The target is the mRNA interferase HigB from Acidobacteriaceae.

Target sequence: MRVIARGTLNDFVKSRVPKAQQKIVKDHLDAWYAEAEKAAWKTSAELKAQYSSASIISAERVVFNIKGNDYRLVVAINYSFGILLIKWLGTHEEYDKIDVKEVAYDENRYANSSDKK

Starting binder: MSEELIETVREALKEVFKKKGVGITDREVDGIIYYLERNEDFMDLIDHAIEKKFSPKRTREMLVSMLIQDDIFKALLNLLKRAREDIEEEEANQ

Co-folded model of the target and the binder:
């Protein structure tokens, strides 16, 4: 799958994860990223076969558990185009407070990338 | 991006803004493309289409399906606002 984007995961770790946990969380996210990048999931059933604890929220939205139950990774998947879009990263407690179908990761990611020159 | 690919992006943006009911000019579309070409996440979508050898039609379909999502479209509206400011600034300097 094309995972969009690695910079988004790195930004999450830097801004939202306590410094003491950043290396551990980054290692788990890097392992997940490597597996997702190699994956060729055609259906949610194939995804669940590899990630049995993943939650299939809708035809497009899936939630992965990162570092056991500590973190939730919300993604939008387009199986036809082979794309996995990072939507939200947070703790289990934060996840209980969001609308998983509507949550977005840092809308500034598309607005501010390189125009700072 | 190649000229063919830029035209595909232009067509995708026009389609998205039309579907969302937001008026946009050709100059404003090009203003948005300036920022999108400098956006890592957007260029990753483009690189994916190139690597998979998508046709112009399939590339446009992919872009529309991604850019029409409410959270991404909010970001496009912010870029539209900036493009309008840039155009206004250019005209003030004439």

Every structure and every effect on binding described here comes from computational prediction, not from laboratory measurement.

The first design changes the binder's F to H at position 54 and E to P at position 61, and it ranks far worse than the start. F54, in a loop, packs against the target's F81, while E61 in helix 4 only grazes that ring. The variant has no reliable pose to inspect. Histidine is a more polar partner for F81 and proline tends to break a helix, so either could be responsible.

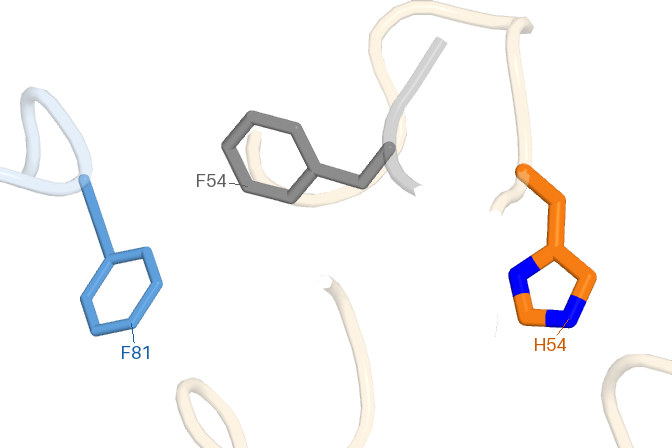
F to H at position 54, overlaid on the earlier pose near target F81, with the old side chain gray, the new one orange and target residues blue. Throughout, dashed lines are the polar contacts of just the one model drawn; the discussion ignores those that don't recur across predictions.

With L to F at position 45 and N to Q at position 78, the design scores about level with the start, which is kept. L45 in helix 3 rests on the target's I4 and I83, and phenylalanine extends that contact to L85 and Y110. In helix 5, the binder's Q78 packs on target A111 and adds a hydrogen bond to N108. The hydrophobic patch seems to accept a larger side chain, but the added contacts bring no net gain.

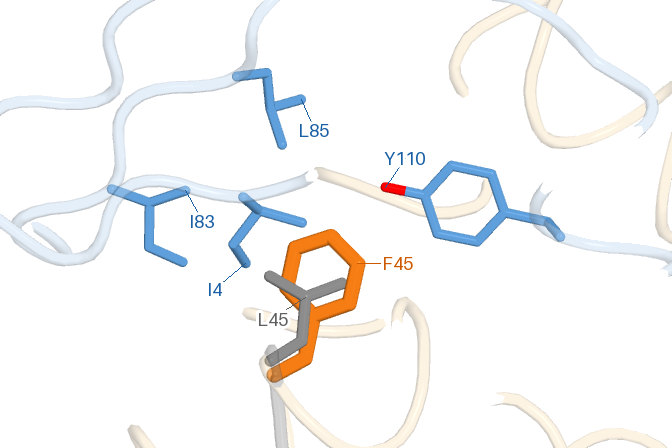
L to F at position 45, with target I4, I83, L85 and Y110.

Combining M to E at position 62 with D to R at position 71 has a strongly negative predicted effect. M62 in helix 4 lies against the target's F81 and I83, and D71 in helix 5 forms a salt bridge with target K87. No trustworthy pose emerges, but both substitutions look unfavorable: one brings a charge to a hydrophobic surface, and the other sets a positive side chain against a lysine.

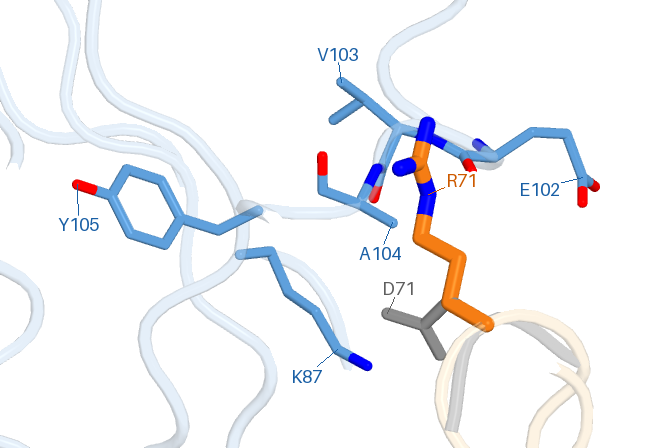
D to R at position 71, overlaid on the earlier pose near target K87, A104 and Y105.

The next design, F to L at position 54 with D to L at position 71, also scores far below the start. Leucine offers the target's F81 no aromatic ring at 54 and cannot pair with K87 at 71. The model cannot place this binder with confidence, and the two losses cannot be separated.

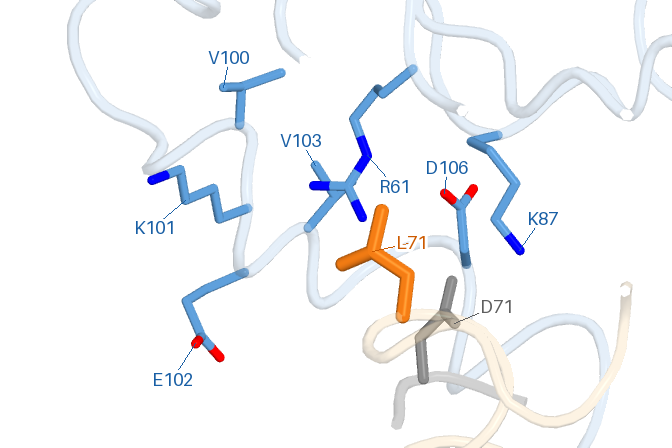
D to L at position 71, with target R61, K87, V100 to V103 and D106.

Changing F to W at position 54 and D to P at position 70 ranks better, and this becomes the best design so far. Tryptophan keeps the contact with target F81, plausibly through a broader aromatic face. Position 70 has no steady target contact before or after, but it lies at the start of helix 5, where proline can fit well and may stiffen the backbone. Either or both could account for the gain.

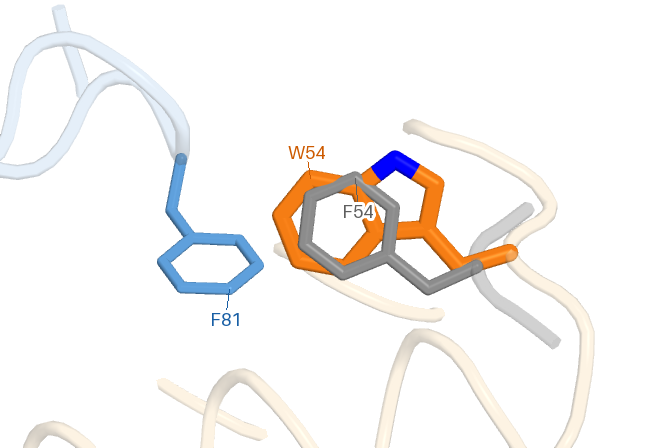
F to W at position 54, beside target F81.

On that background, R to K at position 38 and D to L at position 71 give a strongly negative predicted effect. Position 38 in helix 2 makes no lasting contact with either side chain. D71, however, holds the salt bridge to target K87, packs on Y105 and hydrogen bonds to its backbone. Leucine loses all of this, and the pose shifts. Every design that replaces D71 has fallen sharply, which suggests an anchoring role, although the substitution never appears alone.

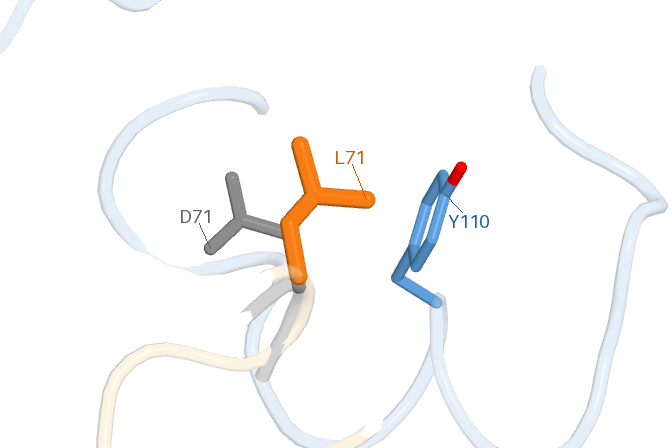
D to L at position 71 near target Y110, with the old binder overlaid on the new pose.

Y to W at position 35 together with H to D at position 48 ranks far worse than the best design so far. W35 in helix 2 picks up a contact with target S114. H48 in helix 3 packs on the target's R2 and I83 and hydrogen bonds to the backbone of F81, whereas aspartate engages only R2, now through a salt bridge. The likely reading is that another charge pair cannot replace the histidine's packing and backbone bond.

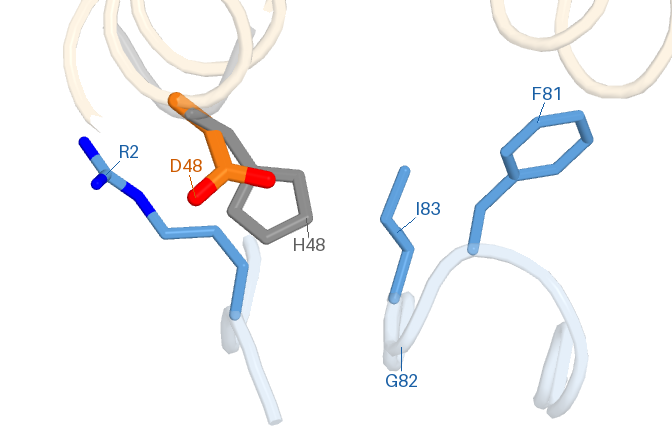
H to D at position 48, with target R2, F81, G82 and I83.

The design with M to T at position 62 and L to Y at position 79 scores far below the best design so far. Its pose is too uncertain to read. L79 in helix 5 has no steady target contact in the parent, so suspicion falls on M62, since a short, polar threonine would struggle to cover the target's F81 and I83. A bulky tyrosine at 79 could also be disruptive.

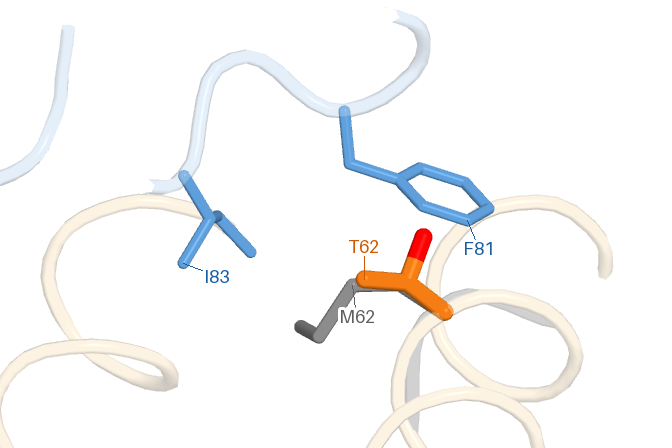
M to T at position 62, overlaid on the earlier pose near target F81 and I83.

On its own, D to E at position 47 has an essentially neutral predicted effect and is not kept. Both acids only brush the target's R2 from helix 3, so the extra length finds nothing new.

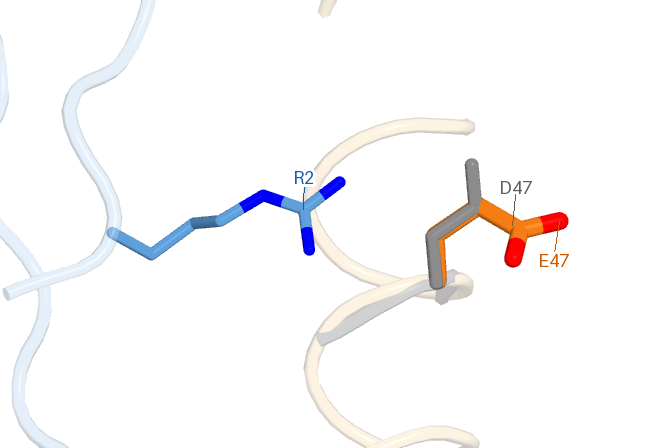
D to E at position 47, near target R2.

With V to I at position 9 and M to E at position 66, the predicted effect is positive, and both substitutions are carried forward. Position 9 in helix 1 has no steady target contact. M66 in helix 4 packs on the target's N78, I83 and L85; glutamate keeps the I83 contact and hydrogen bonds to N78. The binder's S65 also bonds to that asparagine, while its I72 reaches target L85 and its L36 reaches Y110. A polar side chain may suit this edge of the hydrophobic patch, though I9 could contribute through the binder's own packing.

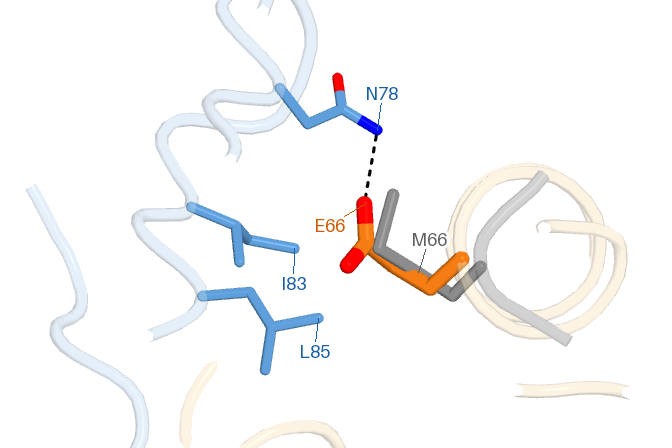
M to E at position 66, with target N78, I83 and L85.

N to I at position 39 with D to S at position 44 ranks far worse than the best design so far. N39, in the loop before helix 3, hydrogen bonds to the backbone of target R109 and Y110 and packs on Y110. Isoleucine has no polar group for those bonds and loses contact. S44 still touches target I4 but gives up the salt bridge to R2. Helix 5 also loses contacts with the target's E107, Y110 and A111, suggesting that this whole stretch is less well held.

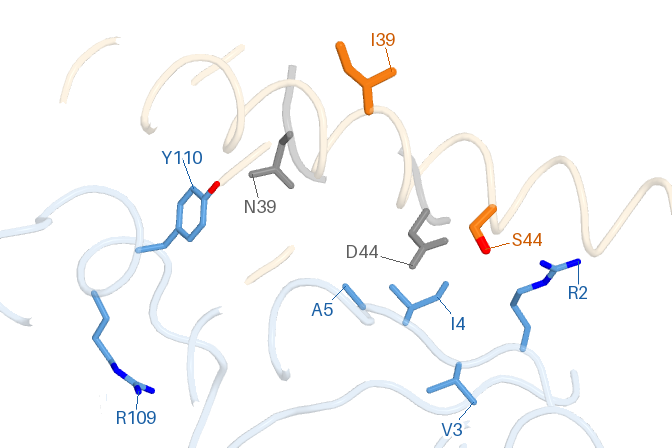
D to S at position 44 and N to I at position 39, with target R2, I4, R109 and Y110.

Pairing E to K at position 40 with L to A at position 45 scores below the best design so far. Neither residue at 40, in helix 3, contacts the target steadily. Alanine at 45 loses target I83 and hardly reaches I4, so a gap in the hydrophobic packing is the simplest explanation, though the charge reversal may matter too.

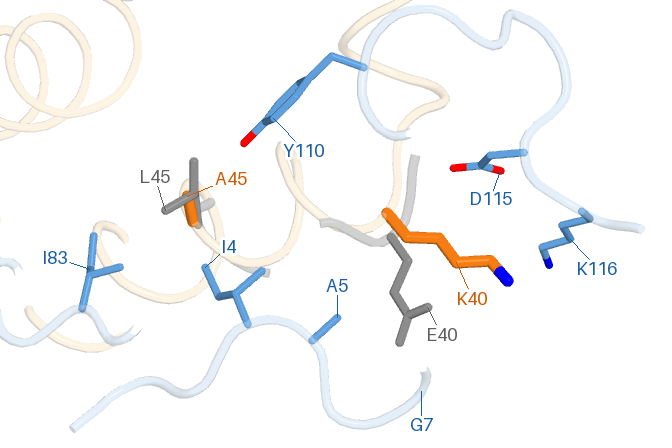
L to A at position 45 and E to K at position 40, with target I4, A5, G7, I83 and Y110.

The single substitution L to Q at position 45 has a strongly negative predicted effect. Glutamine still touches target I4 and even hydrogen bonds to Y110, but it loses I83, and the binder's I72 comes off target L85. Here the position is isolated. Taken with the phenylalanine and alanine designs, the result suggests that it needs a sizeable nonpolar side chain.

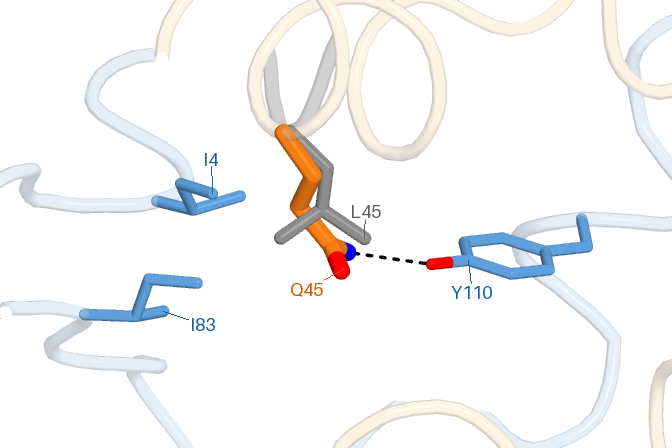
L to Q at position 45, with target I4, I83 and Y110.

D to F at position 41 plus L to F at position 76 ranks about the same as the best design so far, which stands. D41 in helix 3 packs on the target's I4 and Y110, hydrogen bonds to Y105 and forms a salt bridge with R109. Phenylalanine trades those polar links for packing on L85, while the binder's L36, D71 and I72 each lose some packing. Position 76 in helix 5 only skims target Y110 either way. The gains and losses appear to cancel.

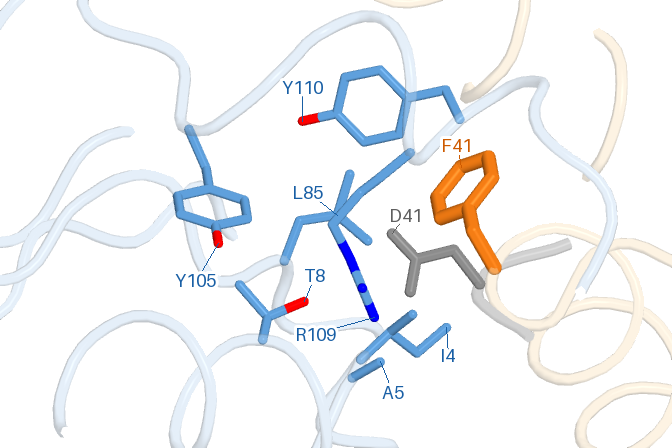
D to F at position 41, with target I4, L85, Y105, R109 and Y110.

For R to L at position 38 with D to Y at position 44, the predicted effect is neutral, and neither is kept. Position 38 stays on the fringe, near target S113. Y44 gives up the salt bridge to target R2 but packs on it, makes a backbone hydrogen bond with it and also bonds to E37. The binder's N39 and D41 lose their bonds to target R109, while helix 5 gains contacts with N108. The salt bridge at 44 therefore seems replaceable when other contacts compensate.

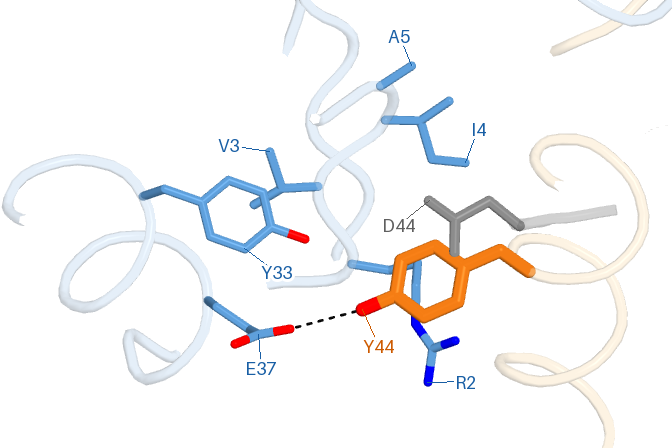
D to Y at position 44, with target R2, I4 and E37.

Changing I to L at position 32 ranks better than the best design so far and is kept. This helix 2 position has no steady target contact with either side chain. Elsewhere, the binder's D44 gains packing on target R2 and L76 on Y110, while L79 loses A111. Direct contacts do not explain the gain; leucine may subtly adjust how the binder's helices sit together.

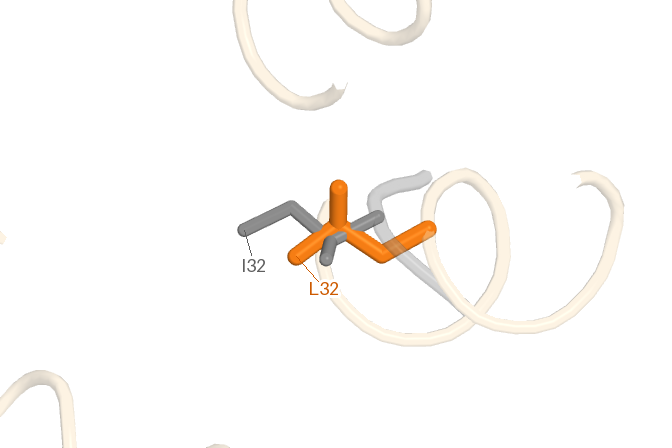
I to L at position 32, with no target residue close enough to be drawn.

This last design is the best overall, ranking far better than the start with a confidently predicted interface. It carries V to I at position 9, I to L at position 32, F to W at position 54, M to E at position 66 and D to P at position 70.

Final binder: MSEELIETIREALKEVFKKKGVGITDREVDGLIYYLERNEDFMDLIDHAIEKKWSPKRTREMLVSELIQPDIFKALLNLLKRAREDIEEEEANQ

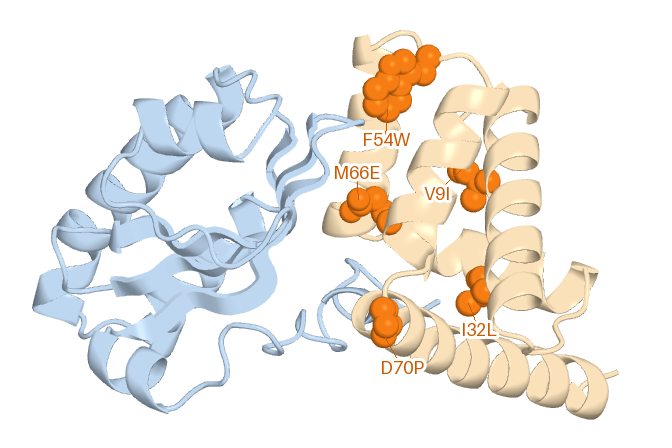
The final complex, with the target pale blue, the binder pale orange and the side chains that differ from the start as orange spheres.

The predictions favor a binder that covers the target's I4, F81 and I83 with substantial hydrophobic side chains: leucine or phenylalanine at 45, methionine at 62 and a large aromatic at 54. Target Y110 is a second center of packing, surrounded by the binder's L36, F42, L67, I72 and neighboring helix 5 residues. Around these, the favored polar contacts are N39 to the backbone of target R109 and Y110, H48 to the backbone of F81, E66 to target N78, and an acid at 71 facing K87. Positions 41 and 44 appear to accept aromatics as well as acids, and a conservative substitution away from the interface, as at 32, can help.

The predictions most clearly disfavor a polar side chain at 45. On the evidence of paired substitutions, they also argue against shrinking 45, making 62 polar, putting proline within helix 4, or removing N39, H48 or D71, even when a new hydrogen bond or salt bridge appears in exchange.